A nanobody against 5-formyltetrahydrofolate cyclo-ligase

The target is 5-formyltetrahydrofolate cyclo-ligase from Desulfonauticus, an enzyme of folate metabolism.

Target sequence: MDKKKLRQHLLNLRQSLSLKEVKSKSNKITSHILKNFSLIKNSKIFLYVPIRNEVDTWPLIFYCWENHIKTYFPRCEQVPGKMYFYLVQQKSELSPGKFGILEPSKKCPIFSGTPPQIIFLPGVGFDLRKYRLGYGGGYYDRFLNKPIFQKSILVGLAFNFQIVKSLPIEEWDKKMHFIVTENKIF

The site is made largely of loops, with short stretches of strand and a helix near the N terminus. The binder is a 121-residue nanobody that reaches it with all three CDRs and a little framework.

Starting binder: EVQLVESGGGLVQPGGSLRLSCAASGRTFSFYTMGWFRQAPGKGRELVASISGDGIITYYPDSVEGRFTISRDNAKRMVYLQMNSLRAEDTAVYYCAAIAIEGGVVVNVYWGQGTQVTVSS

The two are predicted to dock like this:
């Protein structure tokens, strides 16, 4: 199947979810994460602030802040291919950016040092082999292929309908180690 | 996967107004954050307005805030930039852009061909 048509189909399905459905499914996803991954004090994790009916990470984010887990978020840069993560430890450190989404303020320290324990990723779709379908451009895949992230656990967050049997893949496409849906962990 | 065509540029006097339009083709228009960028000679492109897919959230840099207004009509696949109180420094080629954002990261941008705006006495 054409990646463009599959992407469009899955985005339409995601956009059809009500706010209540997104929150309900996302709470189940957070529950699966907390039951199955050991998120320990002072460990680093990479997260995202959800937009456009992406899996709602806010319950997980608040859990991490309450438990003193270091959470890093990307800032939305104008030029594709610039992907940097910044330490955010409370909601007041996030503010609307140039594209109307919450992002780390300029004061937030850039990620450095030891790699994150876990990187949580959104996606448009995932397949049973754990390859990820995004909007294109390959920027997450190139970012994740950096040697520093080699030992980080890659976890895709998705609603169950976003899991497909097989995706067309590129040679540099990165596999997730796990995909968490409202139904189960893959 | 969207094609964008700008229109409405031209010559205008300082203090005047101009309305830019951007027609989009493609089925996924409402999924994109839309933006207007401008590029003056010898400078890089700078964002002058953006609007979320649902039309609710807008952004303007300080240089144009209060003077420029972005809007969109998803049914007609149109984006507009109303420019008021124009100044000589607003002279630039203006580009419509469809911005794909995933997890807080710009992962693709589709550009129009641009329309010239010249503010001159």
């Amino acid at each position: 199947m054409d990646k463009k048509k599959l992407r469009q189909h899955l985005l339409n399905l995601r956009q059809s979810l009500s706010l209540k459905e997104v929150k309900s499914k996302s709470n189940k996803i957070t529950s699966h994460i907390l039951k199955n991954f050991s998120l320990i004090k002072n460990s680093k994790i990479f997260l995202y602030v959800p937009i456009r009916n992406e899996v709602d990470t806010w319950p997980l984010i608040f859990y991490c802040w309450e438990n003193h887990i270091k959470t890093y978020f990307p800032r939305c840069e104008q030029v594709p291919g610039k992907m940097y993560f910044y330490l955010v430890q409370q909601k007041s450190e996030l503010s609307p950016g140039k594209f109307g989404i919450l992002e780390p303020s300029k004061k937030c320290p850039i990620f450095s040092g030891t790699p994150p324990q876990i990187i949580f990723l959104p996606g448009v779709g995932f397949d049973l082999r754990k390859y990820r379908l995004g909007y294109g451009g390959g920027y997450y895949d190139r970012f994740l292929n950096k040697p520093i992230f080699q030992k980080s656990i890659l976890v895709g967050l998705a609603f169950n309908f976003q899991i497909v049997k097989s995706l067309p893949i590129e040679e540099w496409d990165k596999k997730m180690h796990f995909i968490v849906t409202e139904n189960k962990i893959f | 996967e969207v094609q964008l065509v700008e229109s409405g540029g031209g010559l205008v006097q300082p203090g005047g107004s101009l309305r830019l339009s951007c027609a989009a083709s493609g089925r996924t228009f409402s999924f994109y954050t839309m933006g207007w960028f401008r590029q003056a000679p010898g400078k890089g492109r700078e964002l002058v307005a953006s609007i979320s897919g649902d039309g609710i959230i807008t952004y303007y840099p300080d240089s144009v805030e209060g003077r420029f207004t972005i809007s969109r009509d998803n049914a007609k696949r149109m984006v507009y930039l109303q420019m008021n109180s124009l100044r000589a420094e607003d002279t630039a080629v203006y580009y419509c852009a469809a911005i794909a954002i995933e997890g807080g990261v710009v992962v693709n941008v589709y550009w129009g061909q641009g329309t010239q705006v010249t503010v001159s006495s």

Numbering runs sequentially along each chain rather than by an antibody scheme. All structures and binding effects here are computed predictions, not measurements. Mutations are always in the binder, and each trial is compared with the baseline, the best design so far.

Trial 1. I57Y and N108Q change a CDR2 isoleucine resting on target G100 and a CDR3 asparagine that grazes target P80 and Y135. The variant shows improved predicted binding and becomes the baseline. Y57 covers target P96, F99 and G100 and hydrogen-bonds to the G97 backbone, while Q108 bonds to the target's G137 backbone. Longer reach to backbone groups may explain the gain, but neither mutation can be credited alone.

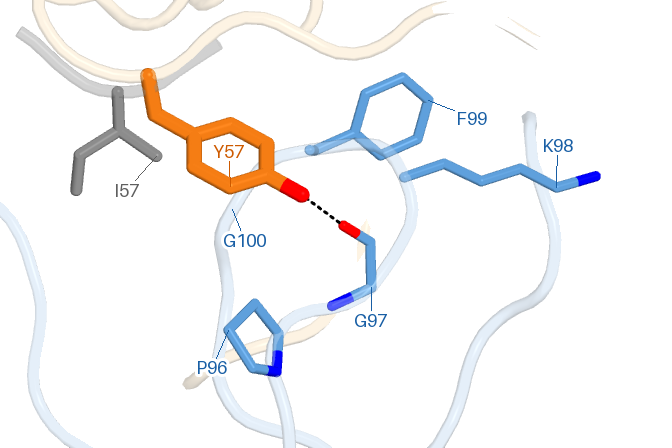
I57Y beside target P96 to G100, with the old side chain gray, the new one orange and target residues blue. Here and below, any dashes link polar atoms that lie close in one sampled model; the text goes by what most predictions agree on, which may be fewer bonds.

Trial 2. T33Y and E102W replace a CDR1 threonine that contacts target R52 and F99, and a CDR3 glutamate that forms a salt bridge with target R132 and lies against Y140. This looks like a far worse binder in the prediction. The variant cannot be placed reliably on the target. Tryptophan cannot keep the charge pair, and either large ring might crowd the interface.

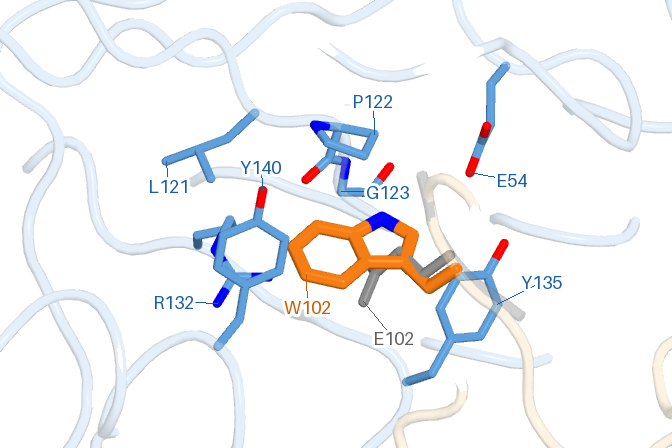
E102W with target residues including R132, Y135 and Y140.

Trial 3. Y59D and G104T alter a CDR2 tyrosine lying against target K98 and a CDR3 glycine that brushes target V49, P74 and I101. The pair is expected to lower affinity sharply. No dependable bound structure emerges. Aspartate gives up the ring's packing surface, and threonine may not fit where glycine did; either could be responsible.

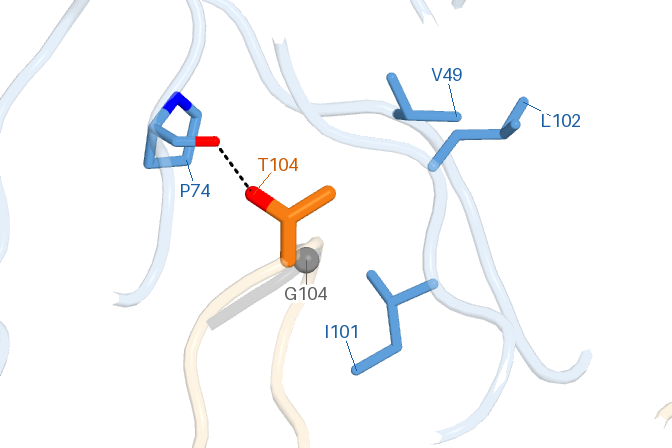
G104T with target V49, P74, I101 and L102.

Trial 4. V105I lengthens a CDR3 valine that sits against target P74 and M83. Predicted affinity comes out even with the baseline, so the mutation is not kept. Isoleucine retains both contacts and adds target Y140. This hydrophobic patch apparently has room for another carbon without rewarding it.

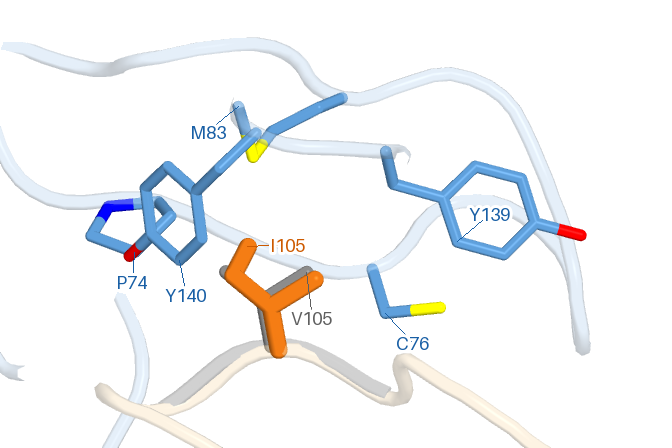
V105I with target P74, C76, M83, Y139 and Y140.

Trial 5. G103V adds a side chain to a CDR3 glycine whose backbone hydrogen-bonds to target E54 and Y140. The variant is predicted to bind far less strongly than the baseline. Valine presses against target P74, P122 and Y140, but both hydrogen bonds disappear, and contacts shift as far away as CDR1 and CDR2. Glycine probably permits a close backbone approach that a branched side chain prevents.

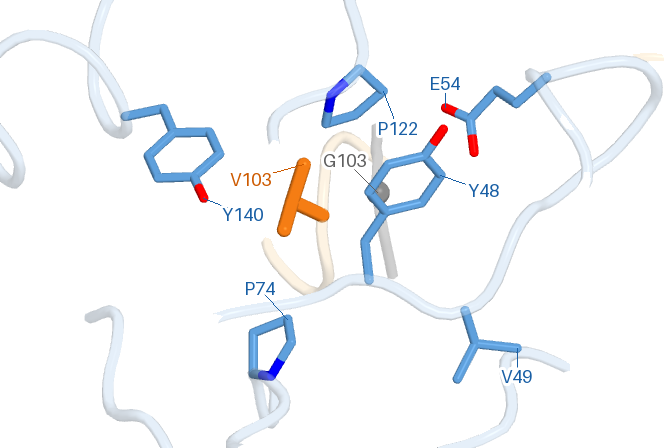
G103V with target residues including E54, P74, P122 and Y140.

Trial 6. F31D and V107A remove a CDR1 ring lying on target L11 and Q15, and shorten a CDR3 valine touching target Y135 and Y140. The variant matches the baseline in computed binding and is set aside. D31 loses the helix contacts but keeps that position's backbone bond to target R52. A107 still touches Y135 and gains a backbone bond to target G137, while binder V106 and V109 leave target P80. Gains and losses may cancel.

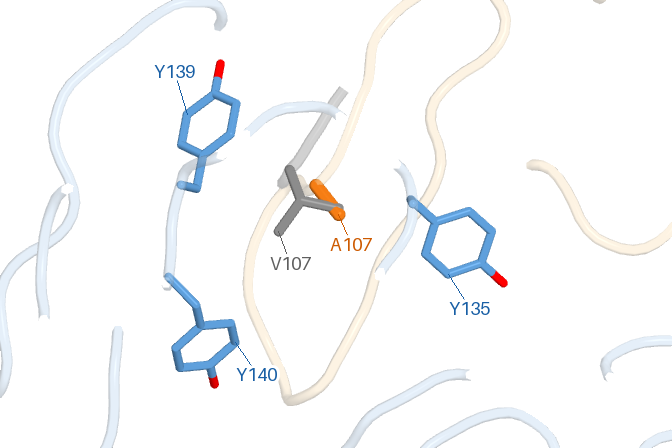
V107A with target Y135, Y139 and Y140.

Trial 7. A100F enlarges a CDR3 alanine that touches target Y135. The variant shows improved predicted binding and is carried forward. The ring now spans target L11, R52 and Y135. Binder E102 also gains a hydrogen bond to the target's V124 backbone, while binder F31 loses its bond to R52. Phenylalanine likely fills space that alanine left empty, among leucine, arginine and tyrosine side chains that all offer good surfaces for an aromatic ring.

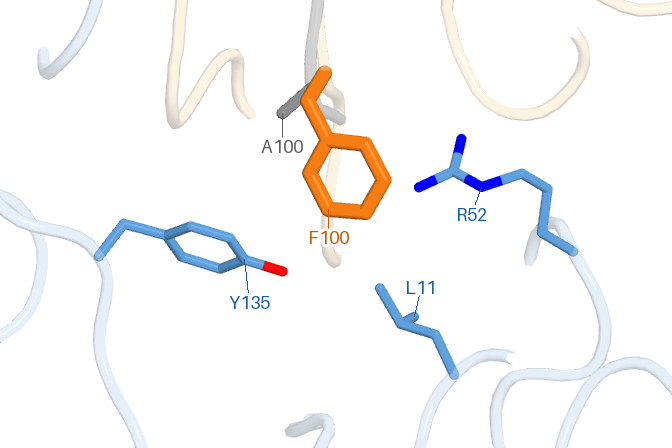
A100F with target L11, R52 and Y135.

Trial 8. F31Y adds a hydroxyl to the CDR1 ring on target L11 and Q15. In the prediction it looks neither better nor worse than the baseline, which stands. Tyrosine keeps the packing, hydrogen-bonds to target N12 and restores the backbone bond to target R52. The new bonds may do little more than replace bonds to water.

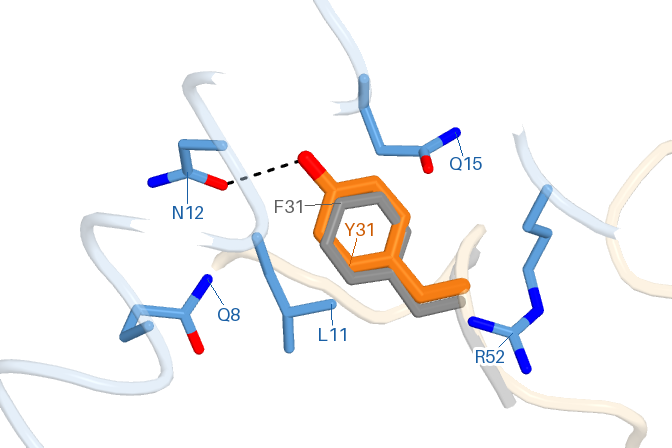
F31Y with target Q8, L11, N12, Q15 and R52.

Trial 9. T33D and S50T change two residues that touch target F99; S50, in CDR2, also hydrogen-bonds to the target's K98 backbone. The pair is expected to lower affinity and is dropped. T50 preserves the serine's contacts, while D33 trades F99 for a salt bridge with target R52. Binder F100 and I101 both lose contact with that arginine, and E102 loses its bond to target V124. The aspartate may draw R52 away from CDR3, although S50T could also contribute.

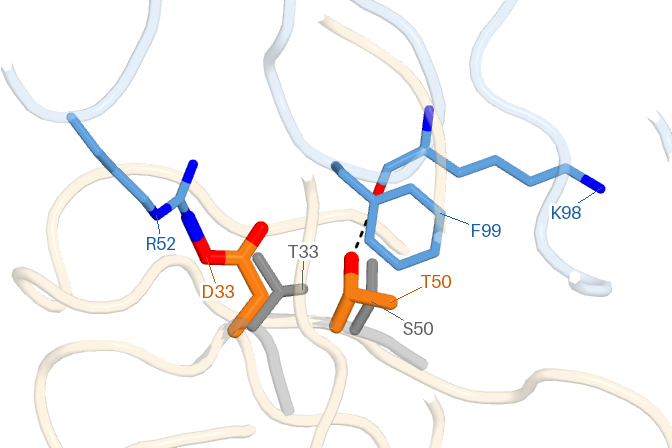
S50T and T33D with target R52, K98 and F99.

Trial 10. F31Y and V105I are combined, changing the ring on target L11 and Q15 and the valine on target P74 and M83. Predicted affinity comes out even, and neither is kept. Y31 bonds to target N12 and I105 reaches target Y140, as each did separately. Together, these added contacts still seem to be worth little.

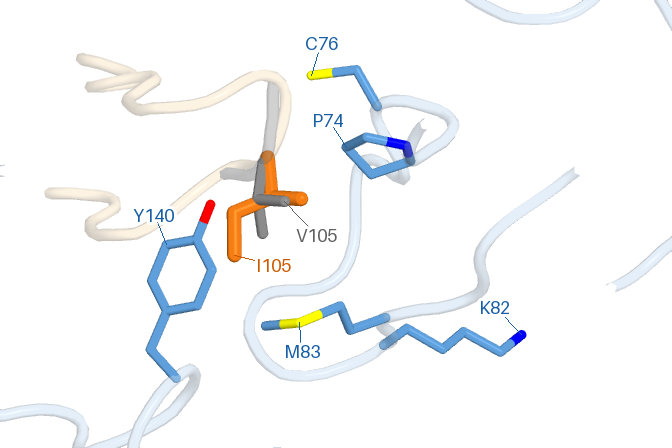
V105I with target P74, C76, K82, M83 and Y140.

Trial 11. F31S and T33V replace the ring on target L11 and Q15 and the threonine on target F99. The variant is predicted to bind about as strongly as the baseline and is not adopted. Serine only grazes target R52, while valine, similar in shape to threonine, stays on F99. As in trial 6, the ring at binder position 31 appears dispensable, and position 33 does not seem to need its hydroxyl.

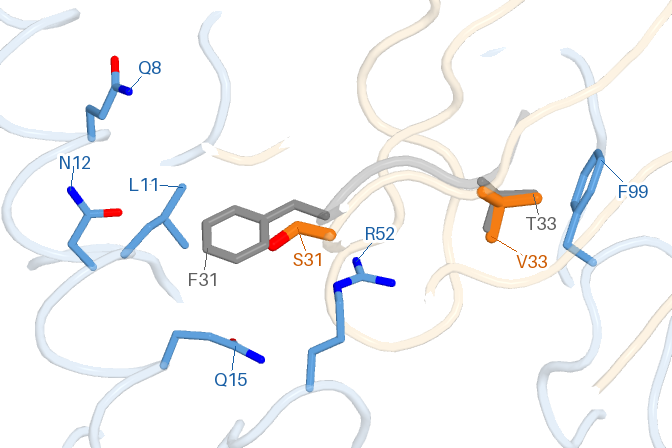
F31S and T33V with target residues including L11, Q15, R52 and F99.

Trial 12. V105I is tried alone on the baseline containing F100, where the valine still touches target P74 and M83. It matches the baseline in computed binding, so valine stays. I105 reaches target Y140 as binder V107 loses it, which suggests an exchange of contacts with no net benefit.

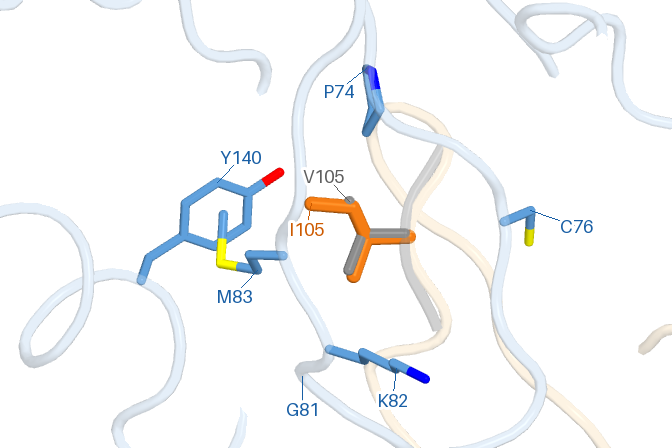
V105I with target residues including P74, M83 and Y140.

Trial 13. F31H and Y59S replace the rings lying on target L11 and Q15 and on target K98, respectively. The variant shows reduced predicted binding and is discarded. Histidine keeps the helix contacts and hydrogen-bonds to Q15; serine still touches K98. Since position 31 has tolerated very different residues, Y59S is the likelier cause, perhaps because serine covers less of the lysine's hydrocarbon chain. It is not tested alone, however.

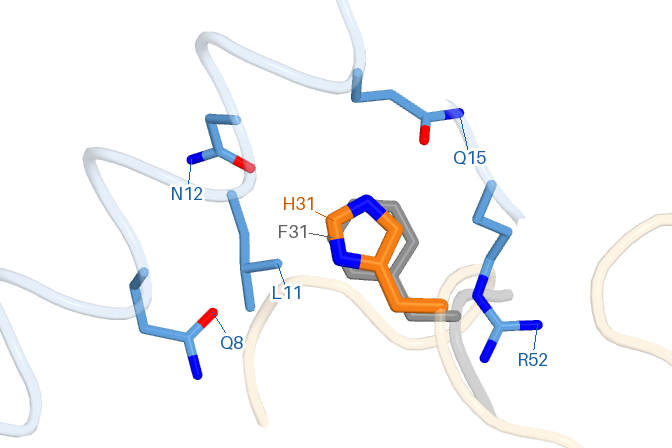
F31H with target Q8, L11, N12, Q15 and R52.

Trial 14. R27K and Y59W change a CDR1 arginine that grazes target Q8 and the tyrosine on target K98. The modelled variant looks neither better nor worse, and the baseline stands. K27 makes no lasting contact, while tryptophan lies against K98. Set beside the aspartate and serine variants, this suggests that binder position 59 suits an aromatic ring, though each comparison includes a second mutation.

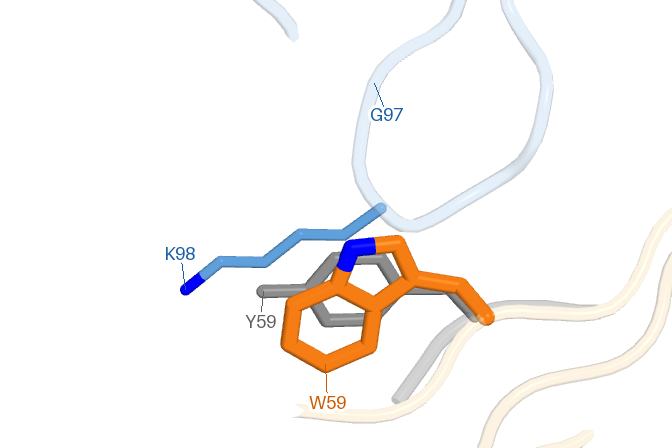
Y59W with target G97 and K98.

Trial 15. F31Y and Y57P change the ring on target L11 and Q15, and the tyrosine that covers target P96, F99 and G100 and bonds to G97. The pair is expected to raise affinity and becomes the baseline. Y31 bonds to target N12 and R52. P57 makes no lasting contact, but its neighbor T58 now bonds to the target's K98 backbone and touches F99, and framework L47 reaches target Q78. F31Y alone was neutral in trial 8, which points to the proline or the combination. Proline may reshape CDR2 so that T58 sits closer to the target.

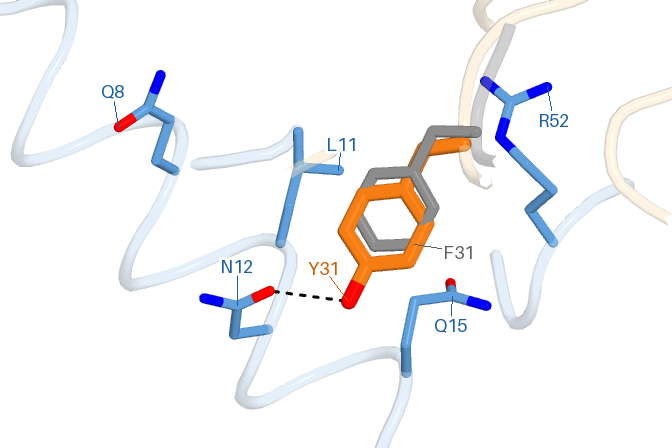
F31Y with target Q8, L11, N12, Q15 and R52.

The best design comes from trial 15. It carries F31Y, I57P, A100F and N108Q, has a confidently modelled interface, and is predicted to bind far better than the starting binder.

Final binder: EVQLVESGGGLVQPGGSLRLSCAASGRTFSYYTMGWFRQAPGKGRELVASISGDGIPTYYPDSVEGRFTISRDNAKRMVYLQMNSLRAEDTAVYYCAAIFIEGGVVVQVYWGQGTQVTVSS

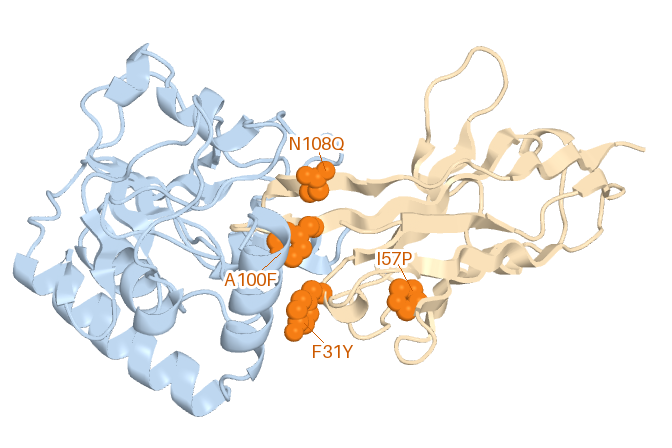
The final complex, with the target pale blue, the binder pale orange and side chains that differ from the start as orange spheres.

The predictions favor a binder anchored by a largely hydrophobic CDR3. They favor phenylalanine at binder position 100, among target L11, R52 and Y135, and glycine at 103, whose backbone meets target E54. Binder I101 packs against target I51, C76 and F99, and either valine or isoleucine serves at 105, against target P74 and M83. Keeping binder E102, the partner of target R132, and binder G104 looks prudent, although each was replaced only alongside another mutation.

Around target K98 and F99, the predictions favor hydrogen bonds to the K98 backbone from binder S50 and T58, proline at 57 in the presence of Y31, an aromatic ring at 59, and threonine or valine at 33. Binder position 31 is permissive. The clearest thing to avoid is a branched side chain at 103; tyrosine or aspartate at 33 and small polar residues at 59 are also suspect. An added contact is no guarantee of better predicted binding, especially when it displaces those CDR3 already makes.